The surface covered by this nanobody was formed by helices and neighbouring loops of a metal-sulfur cluster biosynthetic enzyme from Pseudonocardiaceae. Structures and outcomes alike came from computation, with no assay behind them.

Target: MELTERVREALNTIIDPCSVVAGAPVGLVDLGLVRQLTVTPAPDGAAVLVRIGVTEPACLMGASFVVRAKEVLDAIPEISTVDVGLDHAADWTPDDIAPAYQLRLAEVRSTRGPTTDRKT

Starting nanobody: QVQLVESGGGLVQAGGSLRLACIASGRTSDLKDMAWFRQAPGKEREFVAAISLIVGTTYYGESVKGRFTISRDNAKNTVYLQMNRLKPEDTAVYFCAASKGVLVEPEMPIFWEFWGQGTQVTVSS

Modelled complex:
């Protein structure tokens, strides 16, 4: 697996709290919150730059995402430097959510059914 | 798919110490975070401590910081809570929790996927 893919997989283990409340936990990558990712090879190991967004301009969880992102990337031995910060553009929309996650969310909700009765 | 079993609870005099253990079993290879919570009668579950199973970073509730230590033994799928200088207000049922995700709000019980049954800690004056 290429290092960029391993970085994305690691970042995607960081779970958005709001998605847990909605009953369909999602990682930062699938939520579209990894706004910039640059992996630059170097002789001493790769340099990784990550910029993390938020789903709402007033969201205060961004700093916590940055802290946990640095932790998971620091555990990857091929990485020599890690620069994780917030993306200040505040331009995330629901369209940034990965299509595969939107499909899985719809499937989870259809198998659980709504709270109202169904007659078939 | 993951079971958590706590042990080490009991009755202890104020100022004393106890060590709790939580053993995870089942499909544990993808666990990322583990924690201790406690609940006194008539109160909501209170965050005690959490630990990253990836890097070992620890987090503590303010009421226990400096007195309690969380640690891990990944080879045994076990986390420990060393509780020193116990006070009567530490009396509670202590619950182990675990998550397959990396949590950004570890102090909130709603985000933890797996829970043990709890072990009683009673601190007498």
């Amino acid at each position: 697996m290429e290092l960029t893919e391993r970085v994305r997989e690691a970042l995607n283990t960081i779970i958005d709290p709001c998605s847990v409340v909605a009953g369909a936990p999602v990682g930062l990558v699938d939520l579209g919150l990894v706004r910039q990712l640059t992996v630059t090879p170097a002789p001493d190991g790769a340099a990784v730059l990550v910029r993390i967004g938020v789903t709402e301009p007033a969201c205060l969880m961004g700093a916590s995402f940055v802290v946990r992102a640095k932790e998971v990337l620091d555990a990857i031995p091929e990485i020599s430097t890690v620069d994780v910060g917030l993306d200040h553009a505040a331009d995330w929309t629901p369209d940034d959510i990965a299509p595969a996650y939107q499909l899985r969310l719809a499937e989870v909700r259809s198998t659980r059914g709504p709270t109202t009765d169904r007659k078939t | 798919q993951v079971q958590l079993v706590e042990s080490g609870g009991g009755l202890v005099q104020a100022g004393g110490s106890l060590r709790l253990a939580c053993i995870a079993s089942g499909r544990t290879s993808d666990l990322k975070d583990m924690a201790w919570f406690r609940q006194a009668p008539g109160k909501e579950r209170e965050f005690v401590a959490a630990i990253s199973l990836i890097v070992g970073t620890t987090y503590y509730g303010e009421s226990v910081k400096g007195r309690f230590t969380i640690s891990r033994d990944n080879a045994k799928n076990t986390v420990y809570l060393q509780m020193n200088r116990l006070k009567p207000e530490d009396t509670a049922v202590y619950f182990c929790a675990a998550s397959k995700g990396v949590l950004v709000e570890p102090e909130m019980p709603i985000f933890w996927e797996f829970w043990g049954q709890g072990t009683q800690v009673t601190v007498s004056s």

Numbering ran sequentially along each chain, without an antibody scheme. At the outset, CDR3 lay across the target's Thr13, Ile15 and Pro17, while CDR1 and CDR2 reached its Arg68 and Glu71. Each step made substitutions in the parent, the best nanobody so far.

The first step, E105L in CDR3, gave higher predicted affinity. Both glutamate and leucine rested against the target's Pro17 and Met61, so the gain probably came from removing a charge beside nonpolar groups that could not compensate it. This variant became the parent.

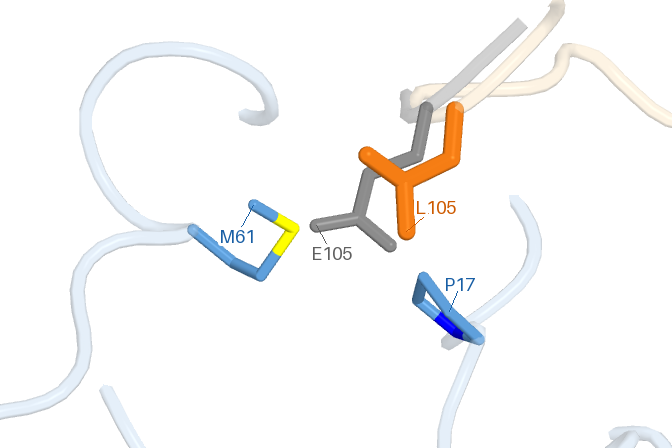
E105L is shown beside Pro17 and Met61, with the old side chain gray, the new one orange and target residues blue. Here and below, any dashes link polar atoms that lie close in one sampled model; the text goes by what most predictions agree on, which may be fewer bonds.

Given I54Y in CDR2 and L103K in CDR3, binding was expected to be greatly diminished. Ile54 had grazed the target's Glu71, Val72 and Ala75, and the backbone of Leu103 had hydrogen-bonded to its Arg68. The variant could not be placed reliably. A bulky ring or a positive charge near the arginine might have been responsible.

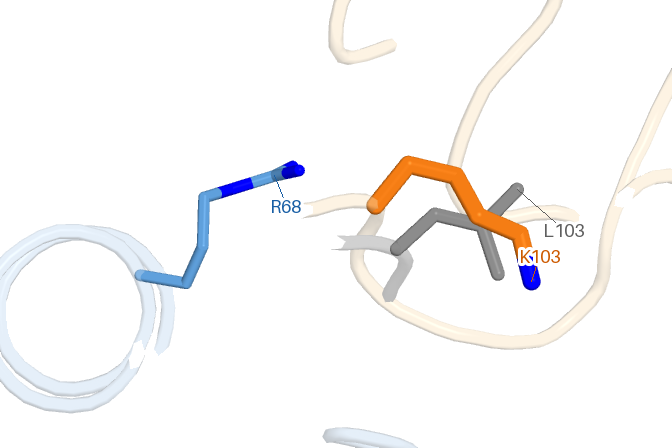
L103K is shown near target Arg68, with the variant laid onto the earlier design's pose.

V55T in CDR2 with G101L in CDR3 fell far below the parent in the predictions. Val55 had leaned on the target's Glu71, and Gly101 had only brushed its Thr13 and Ile15. With no dependable pose, neither substitution could be singled out.

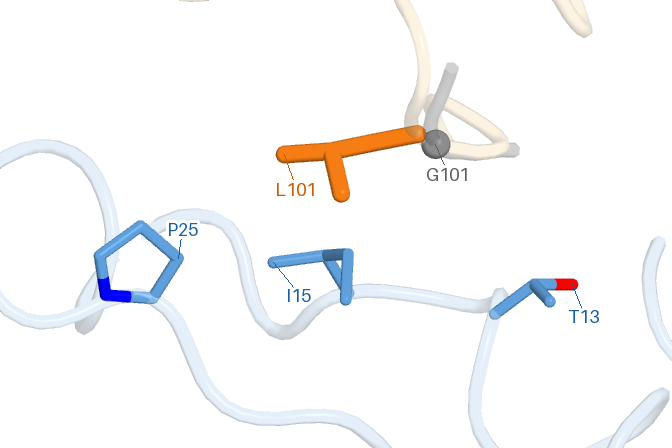
G101L is shown with target Thr13, Ile15 and Pro25.

With G101W and F111L, both in CDR3, modelled recognition of the target was better. Trp101 spread over the target's Thr13, Ile15, Pro25, Val26 and Gly27, covering surface that glycine could not reach. Leu111 kept the phenylalanine's contacts with Pro17 and Val20 but gave up Val21. The credit could not be divided, and both substitutions were carried forward.

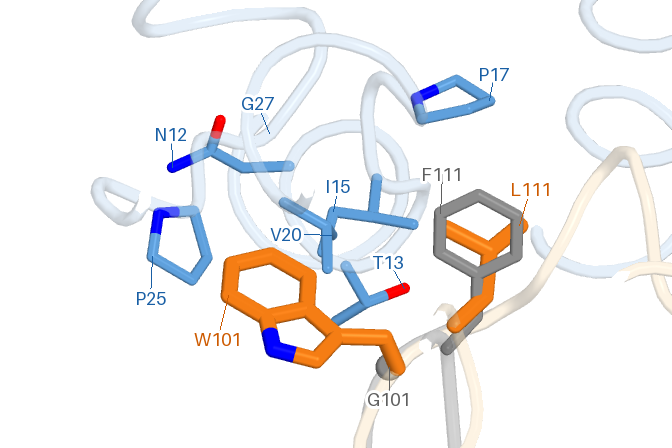
G101W and F111L are shown with target Asn12, Thr13, Ile15, Pro17, Val20, Pro25 and Gly27.

The K32N variant, in CDR1, had predicted affinity similar to the parent's. Lysine had lain against the target's Thr13, which the shorter asparagine hardly reached, suggesting that this contact contributed little. Lys32 stayed.

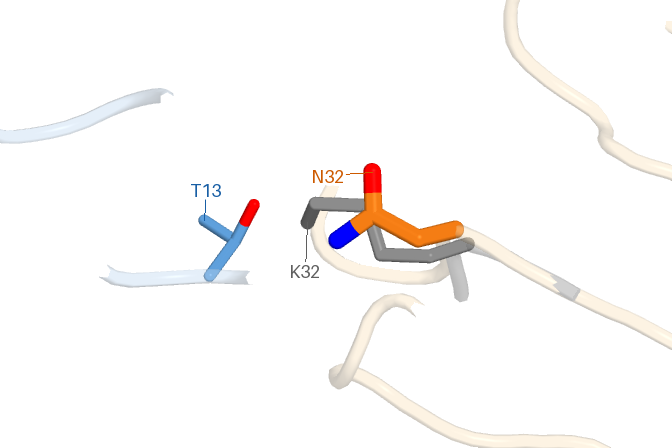
K32N is shown beside target Thr13.

Given W101D, the expected binding was essentially unaltered. Of the tryptophan's broad footprint, aspartate retained only the target's Ile15, but it formed a salt bridge with Arg118 near the target's C terminus. The ion pair may have offset the lost packing, so a large ring was apparently not essential. The parent kept Trp101.

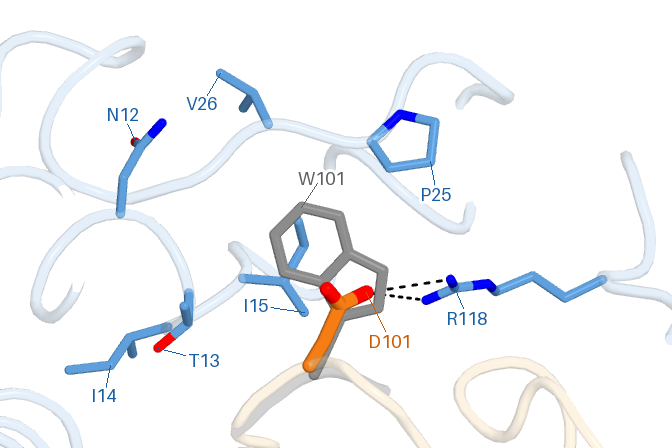
W101D is shown with target Asn12, Thr13, Ile14, Ile15, Pro25, Val26 and Arg118.

V102L with L111R, both in CDR3, came out far below the parent in computed binding. Val102 had made backbone-to-backbone hydrogen bonds with the target's Thr13 and Ile15 while nestling among Thr13, Ile14, Arg68 and Val72. Leu111 had covered Pro17 and Val20. No trustworthy pose emerged. A longer side chain might have disturbed the backbone pairing, or arginine might have suited the nonpolar patch poorly.

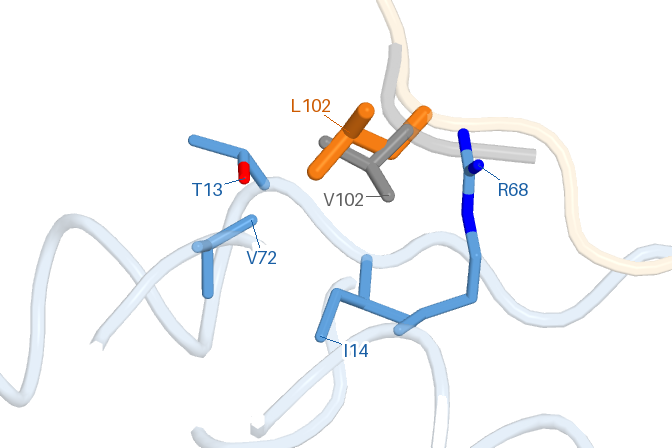
V102L is shown among target Thr13, Ile14, Arg68 and Val72.

In the V104P variant, also in CDR3, predicted recognition was better. Valine had contacted the target's Pro17, Ser64, Phe65 and Arg68, and proline exchanged Arg68 for Ile14 and Ile15. Its compact ring plausibly fitted this largely hydrophobic site more closely while restraining the loop. Pro104 entered the parent.

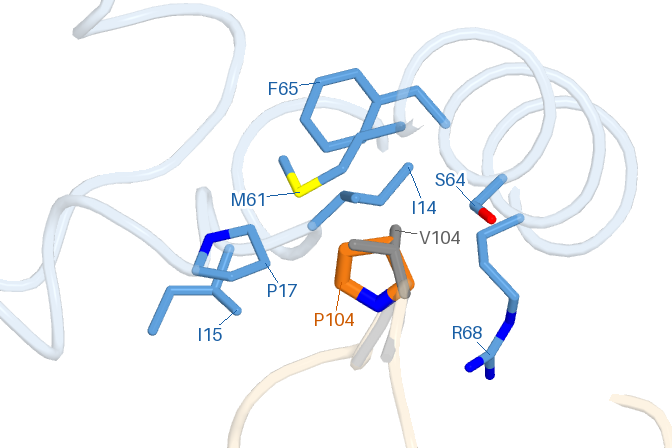
V104P is shown with target Ile14, Ile15, Pro17, Met61, Ser64, Phe65 and Arg68.

The CDR3 substitution W112Y gave similar predicted affinity. Neither aromatic residue touched the target consistently. A hydrogen bond appeared elsewhere, between the nanobody's Thr57 and the target's Glu71, without evident benefit, and Trp112 was retained.

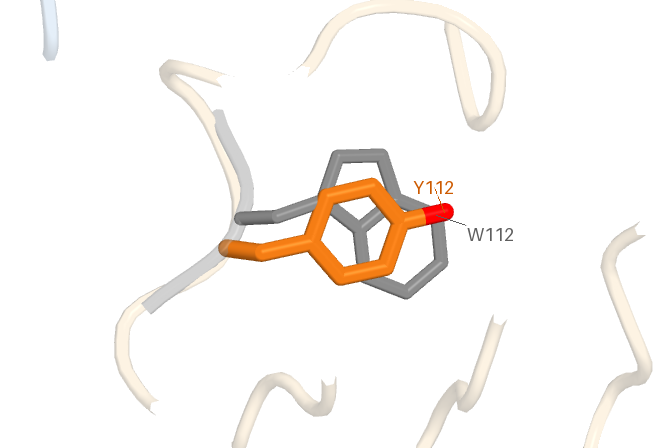
W112Y is shown with no target residue close enough to be drawn.

Given D33Y in CDR1, binding was expected to be greatly diminished. Asp33 had formed a salt bridge with the target's Arg68, and the tyrosine variant had no reliable pose. This lone substitution suggested that the ion pair was an anchor, although crowding by the ring could also have contributed.

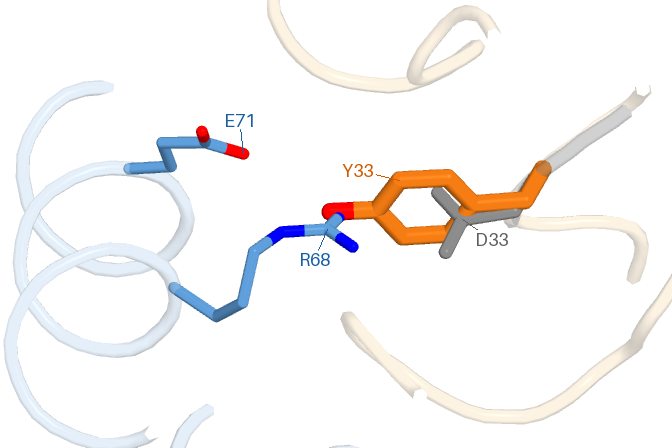
D33Y is shown near target Arg68 and Glu71, with the variant laid onto the earlier design's pose.

The calculation placed L111P below the parent. Proline still met the target's Val20 but lost Pro17, and the nanobody's Pro104 traded the target's Ile14 for Met61. The short ring probably covered the patch less well and may have reshaped the loop.

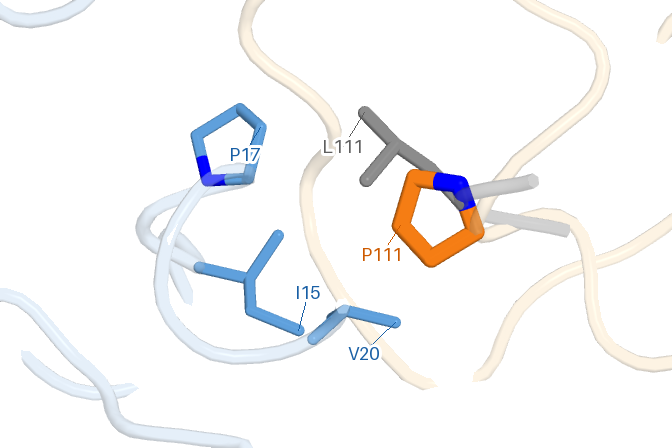
L111P is shown with target Ile15, Pro17 and Val20.

With K100E in CDR3, modelled recognition was intact. Neither side chain made a persistent contact with the target, which probably explained why reversing the charge mattered so little. The parent was unchanged.

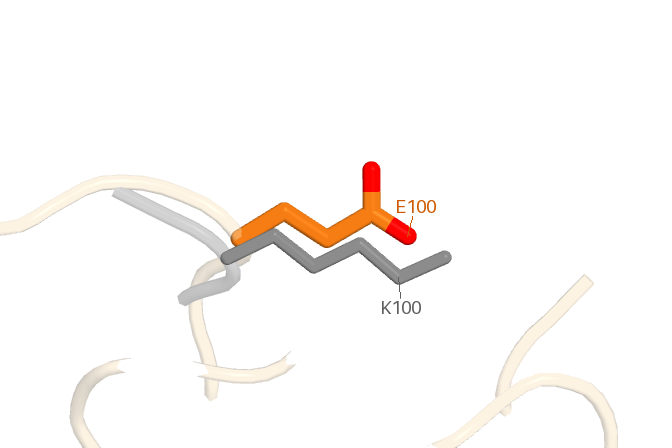
K100E is shown with no target residue near enough to be drawn.

The variant combining T57H in CDR2 with L105S had predicted affinity similar to the parent's and was not adopted. Histidine lay against the target's Glu71 as threonine had, while serine only skimmed Pro17 and Met61. Unless histidine masked a loss, shedding the original glutamate at 105 may have mattered more than gaining leucine's packing.

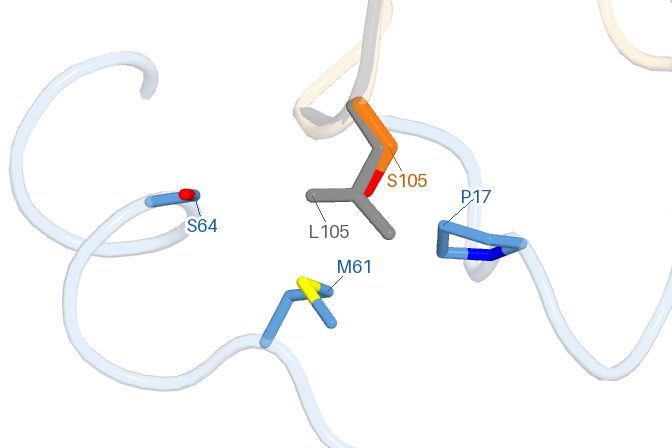
L105S is shown with target Pro17, Met61 and Ser64.

Given P104L and M108L in CDR3, the expected binding was much diminished. Leu104 lost the target's Ile14 and Ile15 and picked up Arg68, resembling the earlier valine, and the nanobody's Thr57 left the target's Glu71. Neither residue at 108 engaged the target steadily, so losing proline was the likelier cause, though it was not isolated.

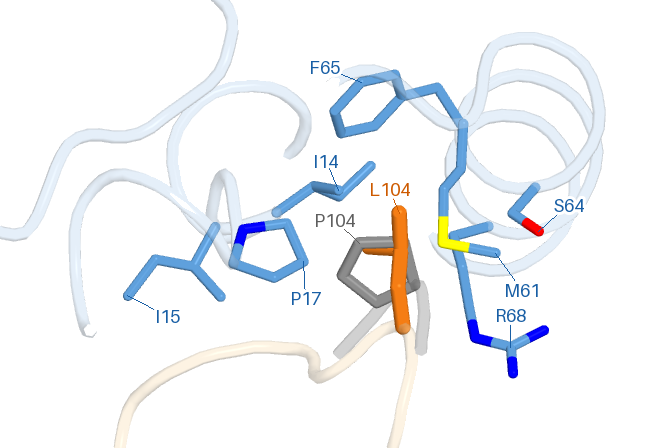
P104L is shown with target Ile14, Ile15, Pro17, Met61, Ser64, Phe65 and Arg68.

P104L paired with L111D landed far below the parent in the predictions. Leu104 again lost the target's Ile14 and Ile15, now reaching Met61 and Arg68, while Asp111 left Pro17 and scarcely met Val20. The Asp33 salt bridge to the target's Arg68 and the Thr57 contact with its Glu71 also disappeared. Both substitutions may have helped unseat the nanobody.

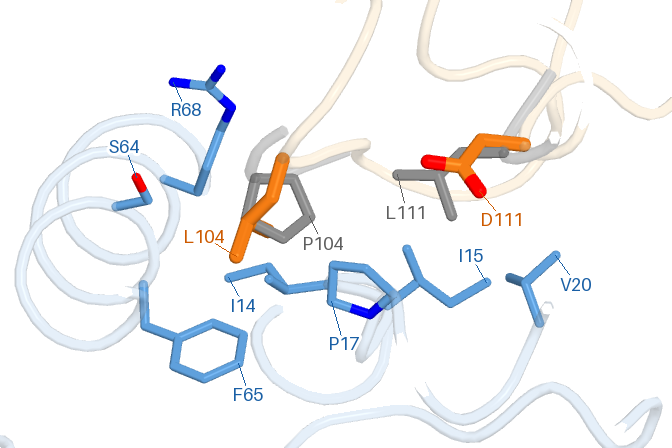
P104L and L111D are shown with target Ile14, Ile15, Pro17, Val20, Ser64, Phe65 and Arg68.

The best design overall carried G101W, V104P, E105L and F111L. It was predicted to bind far better than the starting nanobody, with a confidently modelled interface.

Final nanobody: QVQLVESGGGLVQAGGSLRLACIASGRTSDLKDMAWFRQAPGKEREFVAAISLIVGTTYYGESVKGRFTISRDNAKNTVYLQMNRLKPEDTAVYFCAASKWVLPLPEMPILWEFWGQGTQVTVSS

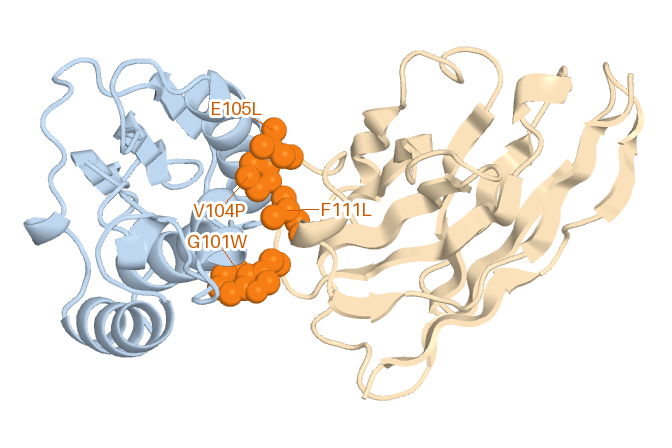
The whole final complex is shown with the target pale blue, the binder pale orange and side chains that differ from the start as orange spheres.

For this target, the predictions favored a CDR3 whose backbone paired with the target's Thr13 and Ile15 through Val102, with proline at 104 against Ile14, Ile15, Pro17 and Phe65. They favored an uncharged residue at 105, leucine at 111 over the target's Pro17 and Val20, and Asp33 opposite its Arg68, with CDR2 meeting Glu71. Position 101 accepted either tryptophan's packing or aspartate's salt bridge, and positions 32, 100 and 112 tolerated the substitutions tried. The clearest things to avoid were tyrosine at 33 and proline at 111. Leucine at 102 or 104, lysine at 103 and a charge at 111 also looked unfavorable, as did I54Y, V55T and G101L, but each was tried only alongside another substitution.